The target is a DUF2249 domain-containing protein from Betaproteobacteria, and the sequence used here may be just one domain of it. Its binding site combines a helical surface with neighbouring strands, and the binder is a nanobody of 124 residues. All structures and binding outcomes here are predictions of a computer model, and none has been measured.

Target sequence: MNATTIDRIVVPTVPREQRHATIFARFDALAVGGAFEILNDHDPMPLYFQFDQLRAGQFTWDYLQRGPEEFLVRIGRTRAGAAAGAVENCGDDSTSGCACSGT

Starting nanobody: QVQLQQSGGGLVQAGGSLRLSCAASGRISSNYYTGWFRQAPGKEREFVGGIRWDDGSTTYADSVRGRFTISRDDAKATVYLQMNSLKPEDTAVYYCATVRITPSGSIDPSNTIWGQGTQVTVSS

In silico complex, binder last:
């Protein structure tokens, strides 16, 4: 059925070229309301901005520990599917796709 | 509402230097993070580097480590990106962005603020 429930990814143990795919695959496998953790040896804020660009409106980000040597973040899923119309930005040249619906 | 004003871009020869500025129009406190990003034509926007306002610690993308340095001026609510040893591959529109982290460590993604971008062109 499901593989072992993974509640934490130790990022430095993942080959660098696989980190993005591993983290986003884990996120995409979460049920709504689910969460997982990442543990990193430096601040993973660049990853926050990737989620902001690629999974806008679908995730939560909570630092459980903010250094100085270990950074622990809980990433939760609040909504299904990136393609489910979750993108709310209007089309400038911004980082997200756009579906303008508000007036 | 906080706005970010960017300045300092332009045209420079390879090997040269530029300093970009990202000034906030409102108050920036220790609970903020400011990042630099760039987007070359036809490419996705990529992280360049960033700074935590609480302790001043910095992080850099591998492609710029050792060449770019981020600093801040607390009194001016301004973050700087010093770009040295520039290469044609550094040609891009550079953006700054800032986000607030709550005291409990949470980030509300709806509060991410982006600057308008500034062009950096590095000629060979």
């Amino acid at each position: 059925m499901n593989a072992t429930t993974i509640d934490r990814i130790v990022v430095p143990t993942v080959p660098r070229e696989q980190r993005h795919a591993t983290i986003f695959a884990r996120f995409d496998a979460l049920a709504v309301g689910g969460a997982f953790e990442i543990l990193n040896d430096h601040d993973p804020m660049p990853l926050y901005f990737q989620f902001d660009q690629l999974r806008a409106g679908q995730f939560t980000w909570d630092y459980l520990q903010r250094g100085p040597e270990e950074f622990l973040v809980r990433i939760g899923r609040t909504r299904a599917g990136a393609a489910a119309g979750a993108v709310e930005n209007c089309g400038d040249d911004s980082t997200s796709g756009c579906a303008c619906s508000g007036t | 509402q906080v706005q970010l004003q960017q300045s300092g871009g332009g045209l420079v020869q390879a090997g040269g230097s530029l300093r970009l500025s990202c000034a906030a129009s409102g108050r920036i406190s220790s609970n903020y993070y400011t990042g630099w990003f760039r987007q070359a034509p036809g490419k996705e926007r990529e992280f360049v580097g960033g700074i935590r306002w609480d302790d001043g610690s910095t992080t850099y993308a591998d492609s710029v480590r050792g060449r770019f340095t981020i600093s801040r001026d607390d009194a001016k609510a301004t973050v700087y990106l010093q770009m040295n040893s520039l290469k044609p591959e550094d040609t891009a529109v550079y953006y700054c962005a800032t986000v607030r982290i709550t005291p409990s460590g949470s980030i509300d993604p709806s509060n991410t603020i982006w600057g308008q971008g500034t062009q950096v062109t590095v000629s060979s």

Residues are numbered sequentially along each chain, without an antibody numbering scheme. The target's helical surface presents the hydrophobic side chains of Met45, Pro46, Tyr48 and Phe49, while a strand offers the backbone of Trp61 and Tyr63, with Arg66 further along. The nanobody meets the helical surface with CDR1, CDR3 and framework aromatics, and CDR3 also hydrogen-bonds to the strand. Each variant is compared with the reference, the best design so far, which is initially the starting nanobody.

The edit p.Asp54Glu, in CDR2, is expected to leave affinity about the same. The binder's Asp54 only grazes the target's Arg66, and glutamate has no lasting contact at all. An opposite charge is nearby, but the longer side chain finds no salt bridge. The reference keeps Asp54.

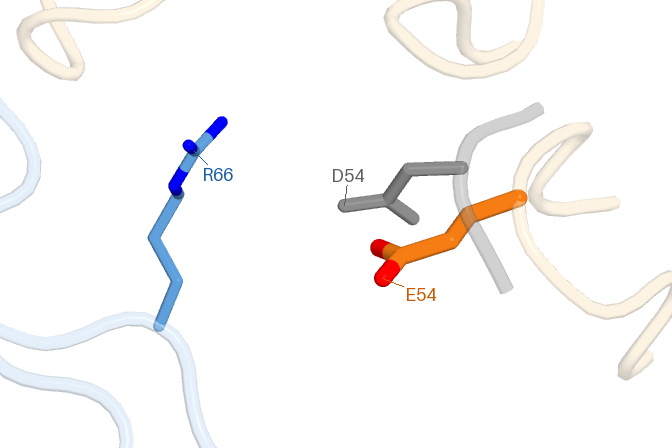
The p.Asp54Glu edit near Arg66, with the old side chain in gray, the new one in orange and target residues in blue. Only one of the repeated predictions is pictured each time, with dashes for its possible hydrogen bonds; the discussion ignores those that don't recur across predictions.

In CDR3, p.Ile107Val also makes little difference to predicted affinity. Isoleucine rests against the target's Met45, Tyr48 and Trp61, and its backbone hydrogen-bonds to that of Trp61. Valine, one carbon smaller, keeps this bond and exchanges Met45 for Tyr63. The trade appears even, and Ile107 stays.

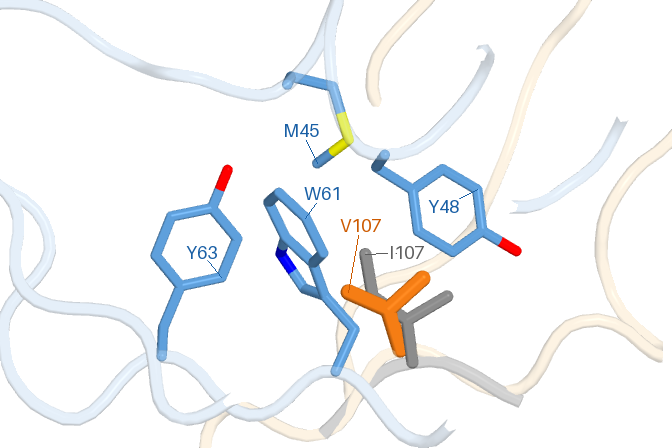
The p.Ile107Val edit with the target's Met45, Tyr48, Trp61 and Tyr63.

The CDR1 edit p.Tyr33Val is expected to reduce affinity. The tyrosine spans the target's Met45 and Phe49, whereas valine reaches only Met45. The binder's Ile101 and Ile107 also lose touch with Met45, which suggests that the large ring supports the packing around it. The edit is dropped.

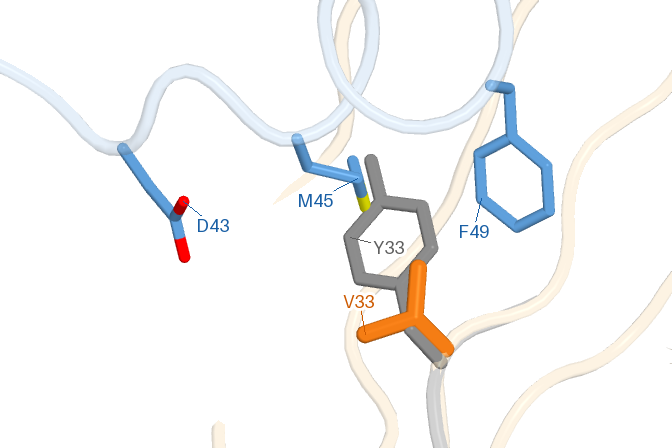
The p.Tyr33Val edit with the target's Asp43, Met45 and Phe49.

At the same position, p.Tyr33Arg likewise lowers predicted affinity. Arginine keeps Met45 and forms a salt bridge with the target's Asp43, but gives up Phe49. Elsewhere, the backbone of the binder's Pro103 gains a hydrogen bond to the target's Arg66, and the binder's Arg52 no longer sits close to that like charge. These polar gains apparently cannot replace an aromatic ring on a hydrophobic patch, so Tyr33 remains.

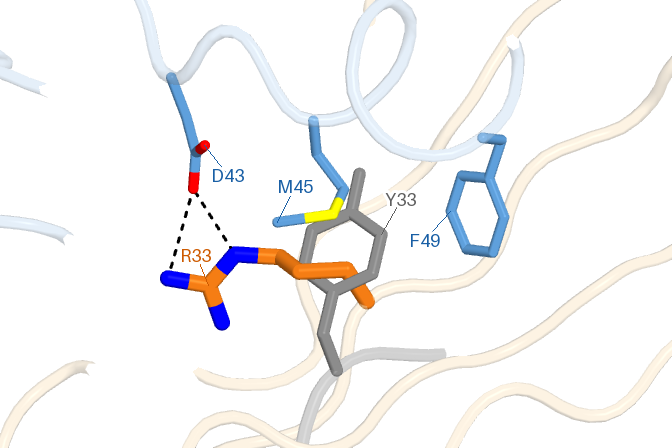
The p.Tyr33Arg edit with the target's Asp43, Met45 and Phe49.

With p.Ile107Met, affinity is expected to fall. Methionine touches the same target residues as valine, Tyr48, Trp61 and Tyr63, and keeps the backbone bond, while the binder's Ile101 loses the target's Met45. The contacts at position 107 therefore do not explain why valine is tolerated and methionine is not. Possibly a beta-branched side chain, which favors an extended backbone, suits strand pairing better than a flexible one. The reference is unchanged.

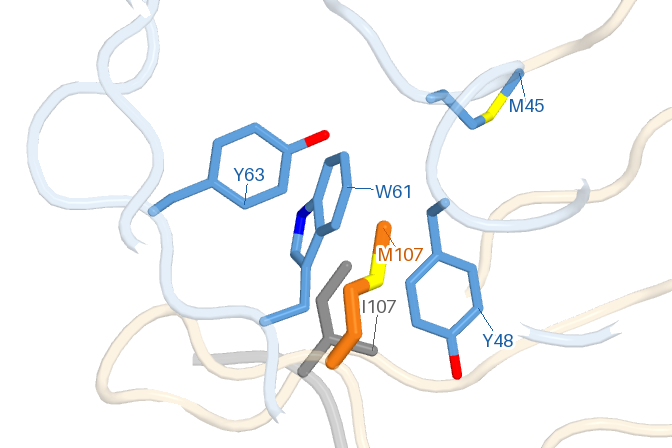
The p.Ile107Met edit with the target's Met45, Tyr48, Trp61 and Tyr63.

Next in CDR3, p.Asp108Asn is expected to have little effect on affinity. Both residues merely brush the target's Tyr48. Removing a charge at the edge of the interface seems to matter little, and the edit is not carried forward.

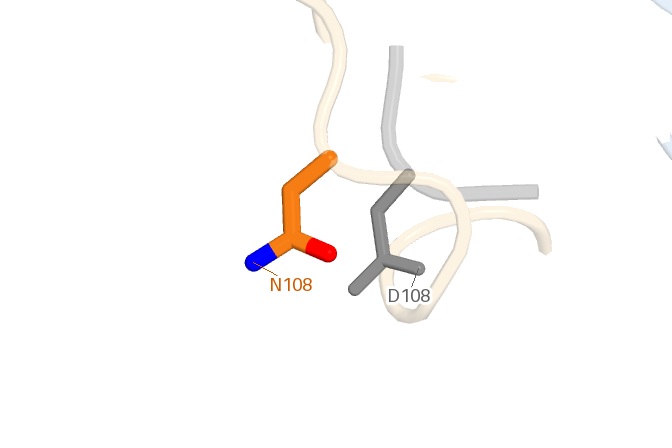
The p.Asp108Asn edit, with no target residue close enough to be drawn.

The CDR3 edit p.Thr112Asp is expected to enhance affinity. Threonine hydrogen-bonds to the target's Tyr48 and leans on Phe49. Aspartate keeps the hydrogen bond and packs against Tyr48 instead. A carboxylate is a good acceptor for a tyrosine hydroxyl, which may be the benefit. The contacts do not fully account for the result, however, because Asp112 sits near the like charge of the target's Asp52, and the binder's Ala97 also loses Phe49. This variant becomes the reference.

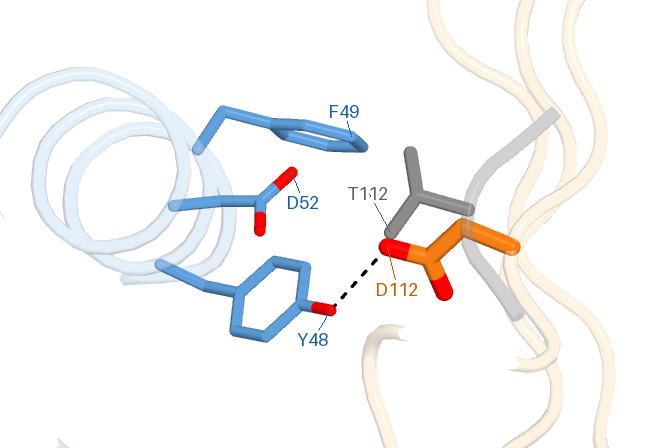
The p.Thr112Asp edit with the target's Tyr48, Phe49 and Asp52.

Nearby, p.Ser110Glu is predicted to weaken binding. Neither serine nor glutamate holds a contact with the target, so the contacts offer no explanation. Another negative charge in a loop that already carries Asp108 and Asp112 might be unfavorable, but that is conjecture. Ser110 is kept.

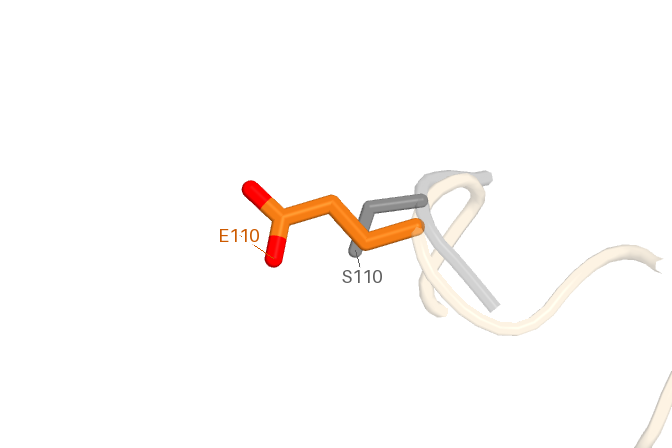
The p.Ser110Glu edit, with the old binder laid onto the new pose and no target residue close enough to be drawn.

A large reduction in affinity is expected from p.Ile107Lys. The model cannot place this variant on the target with confidence, so its contacts cannot be interpreted. Isoleucine lies among the target's Met45, Tyr48 and Trp61, and putting a charged, flexible side chain into such nonpolar surroundings is probably costly. The edit is rejected.

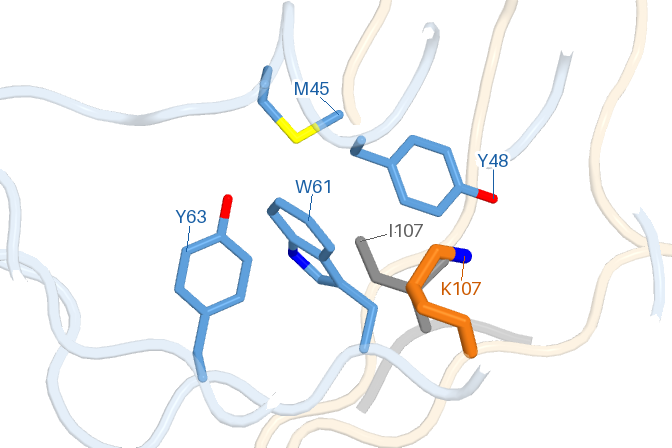
The p.Ile107Lys edit with the target's Met45, Tyr48, Trp61 and Tyr63.

Made on the reference that carries Asp112, p.Ile107Val leaves predicted affinity about level. Valine again trades the target's Met45 for Tyr63 and preserves the backbone bond to Trp61, while the binder's Val99 picks up Met45. Either branched hydrophobic residue seems to serve, and isoleucine is retained.

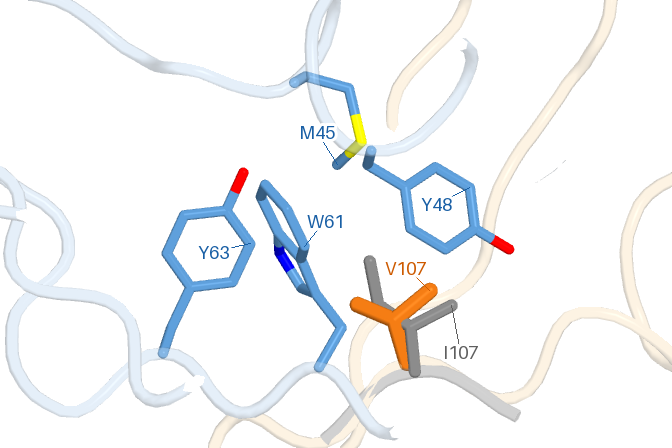
The p.Ile107Val edit in the Asp112 background, with the target's Met45, Tyr48, Trp61 and Tyr63.

In CDR1, p.Asn31Ile is expected to enhance affinity. Neither the old nor the new residue has a stable contact with the target, but the pose shifts. The neighbouring Tyr32 of the binder now hydrogen-bonds to the target's Asp43 and packs against Asp43 and Met45. The binder's Arg52 leaves the like charge of the target's Arg66, while Ile101 and Ile107 let go of Met45. The benefit thus appears indirect, perhaps arising from a loop arrangement that brings Tyr32 to bear. The reference now carries both Ile31 and Asp112.

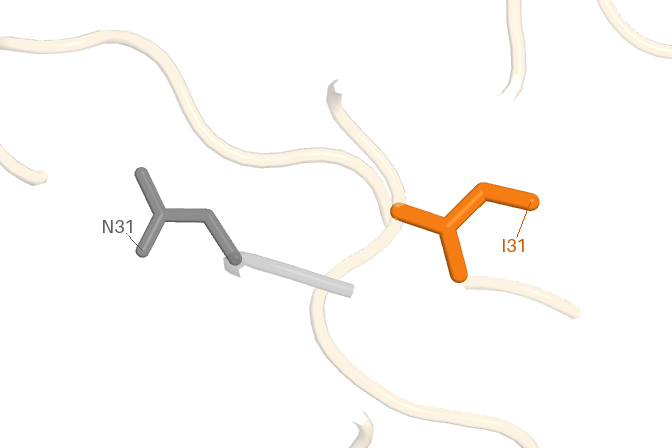
The p.Asn31Ile edit, with the old binder laid onto the new pose and no target residue close enough to be drawn.

Predicted affinity drops with p.Pro109Ile in CDR3. Proline lies against the target's Tyr48 and Phe59, and isoleucine keeps these and adds Thr60. The binder's Ala97 and Ile107 also regain the target's Phe49 and Met45, respectively. Extra contacts do not explain a loss, but proline restricts the backbone and may hold the loop in a useful shape. Pro109 stays.

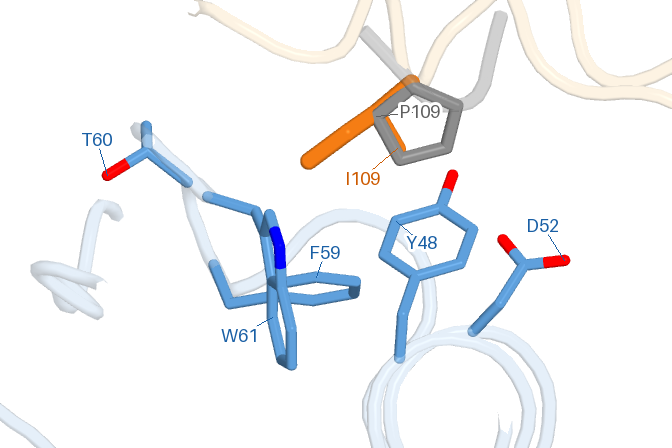
The p.Pro109Ile edit with the target's Tyr48, Asp52, Phe59, Thr60 and Trp61.

The variant with p.Tyr33Ile is expected to have reduced affinity. Like tyrosine, isoleucine touches the target's Met45 and Phe49, yet the pose moves. The binder's Tyr32 and Val99 lose Met45, while its Arg52 gains Met45 and its Phe47 gains Phe49. Taken with the valine and arginine variants, this suggests that reaching Phe49 is not enough and that the broad, flat ring itself matters. The reference keeps tyrosine.

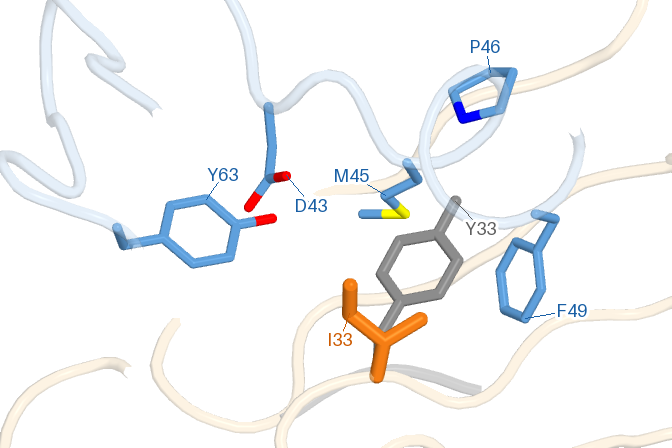
The p.Tyr33Ile edit with the target's Asp43, Met45, Pro46, Phe49 and Tyr63.

With Ile31 and Asp112 both present, p.Ile107Val is expected to leave affinity essentially unchanged. Isoleucine and valine now share the target partners Tyr48, Trp61 and Tyr63, as well as the backbone bond to Trp61. The binder's Pro109 gains a contact with the target's Asp52, to no evident advantage. Ile107 remains in place.

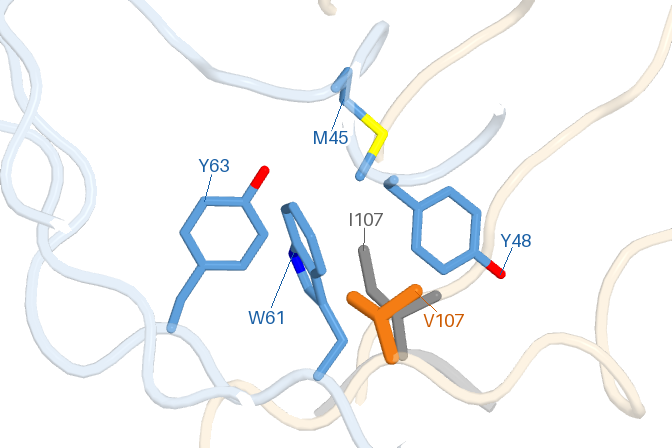
The p.Ile107Val edit in the Ile31 and Asp112 background, with the target's Met45, Tyr48, Trp61 and Tyr63.

Elsewhere in CDR3, p.Ile101Phe is expected to reduce affinity. Isoleucine sits against the target's Tyr63 and Arg66, whereas phenylalanine keeps only Arg66. The binder's Pro109 gains the target's Asp52, but the backbone hydrogen bond from the binder's Gly105 to Tyr63 disappears. The bulky ring may disturb the pairing of loop and strand, and it is not adopted.

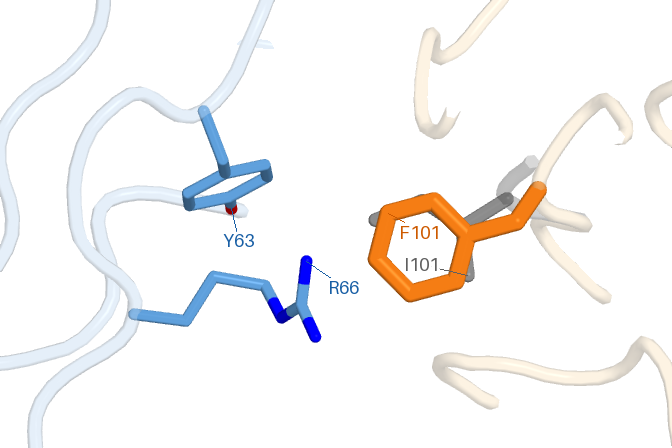
The p.Ile101Phe edit with the target's Tyr63 and Arg66.

For p.Ile101Val, predicted affinity is about the same as that of the reference. Valine also gives up the target's Tyr63 and keeps Arg66, and the pose shifts, but the backbone bond at Gly105 survives. The comparison suggests that phenylalanine's penalty comes from its bulk and the broken backbone bond more than from the lost side-chain contact. Ile101 is retained.

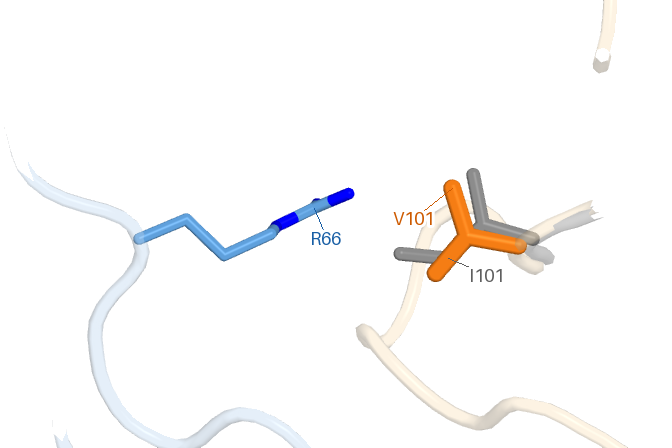
The p.Ile101Val edit near the target's Arg66, with the old binder laid onto the new pose.

The CDR1 edit p.Tyr32Ser lowers expected affinity. Tyrosine hydrogen-bonds to the target's Asp43 and fits against Asp43, Met45, Tyr63 and Arg66, while serine holds none of these. The pose shifts, and the binder's Arg52 leaves the target's Asp43 and Phe71 and returns close to Arg66. The binder's Ile107 swaps Tyr63 for Met45. This largely reverses the rearrangement seen with Ile31, supporting the idea that Tyr32 carries that benefit. The edit is discarded.

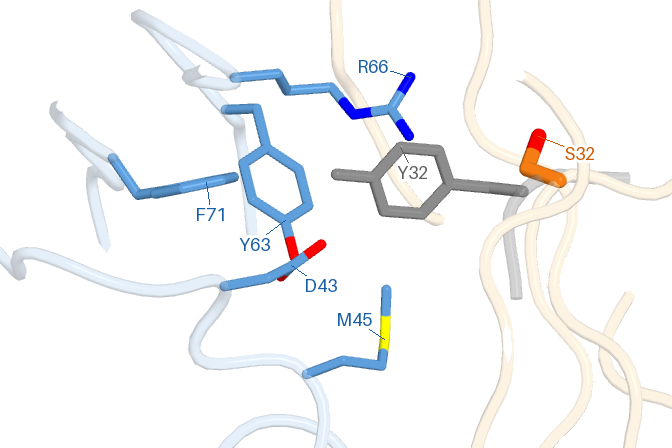
The p.Tyr32Ser edit with the target's Asp43, Met45, Tyr63, Arg66 and Phe71.

In CDR3, p.Gly105Val is expected to reduce affinity. Valine keeps glycine's backbone hydrogen bond to the target's Tyr63 and adds side-chain packing there. As the pose shifts, the binder's Asp54 forms a salt bridge with the target's Arg66, and Ile107 regains Met45. These gains leave the outcome unexplained, although glycine may permit a backbone shape that strains valine. Gly105 stays.

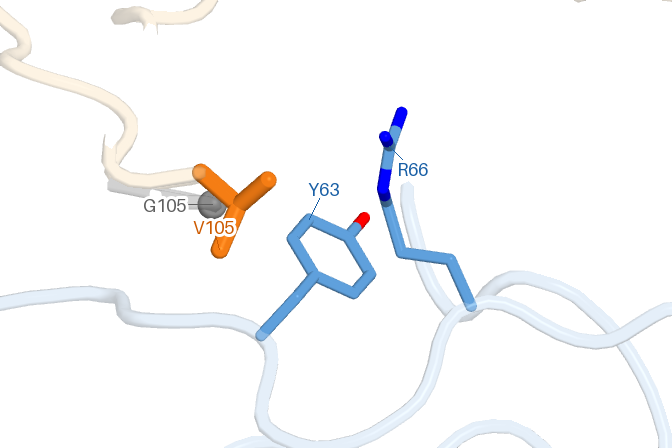
The p.Gly105Val edit with the target's Tyr63 and Arg66.

The best design overall carries p.Thr112Asp and p.Asn31Ile. Its predicted affinity is far better than that of the starting nanobody, and its interface is modelled with confidence.

Final nanobody: QVQLQQSGGGLVQAGGSLRLSCAASGRISSIYYTGWFRQAPGKEREFVGGIRWDDGSTTYADSVRGRFTISRDDAKATVYLQMNSLKPEDTAVYYCATVRITPSGSIDPSNDIWGQGTQVTVSS

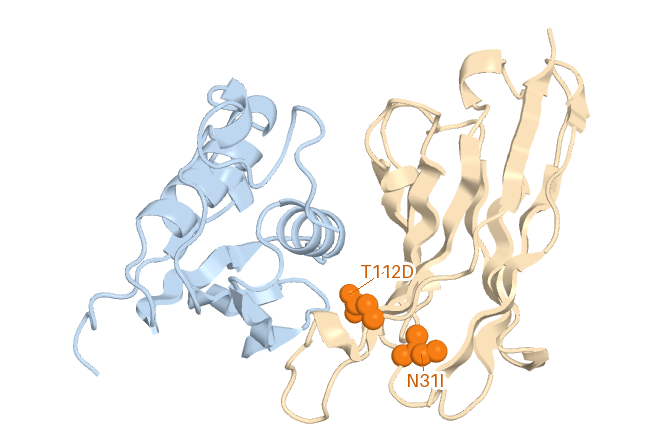
The final complex, with the target in pale blue, the binder in pale orange and the side chains that differ from the start as orange spheres.

For this target, the predictions favor a binder that covers the hydrophobic helical surface and pairs with the adjacent strand. The binder's Tyr33 and Val99 cover the target's Met45 and Phe49, with framework Phe37 against Phe49 and Phe47 against Pro46. Along the strand, the backbones of the binder's Gly105 and Ile107 bond to the target's Tyr63 and Trp61, and Ser106 hydrogen-bonds to the target's Asp62. Around the target's Asp43, the binder's Tyr32 supplies a hydrogen bond and Arg52 a salt bridge, in a pose apparently helped by Ile31.

The favored side chains are tyrosine at binder positions 32 and 33, isoleucine or valine at 101 and 107, glycine at 105, proline at 109, and aspartate at 112 facing the target's Tyr48. The predictions disfavor replacing either tyrosine with the alternatives tried, a bulky ring at 101, glutamate at 110, and methionine or especially lysine at 107. They also give no reason to pursue extra contacts for their own sake, since added packing or a new salt bridge repeatedly accompanies weaker predicted binding.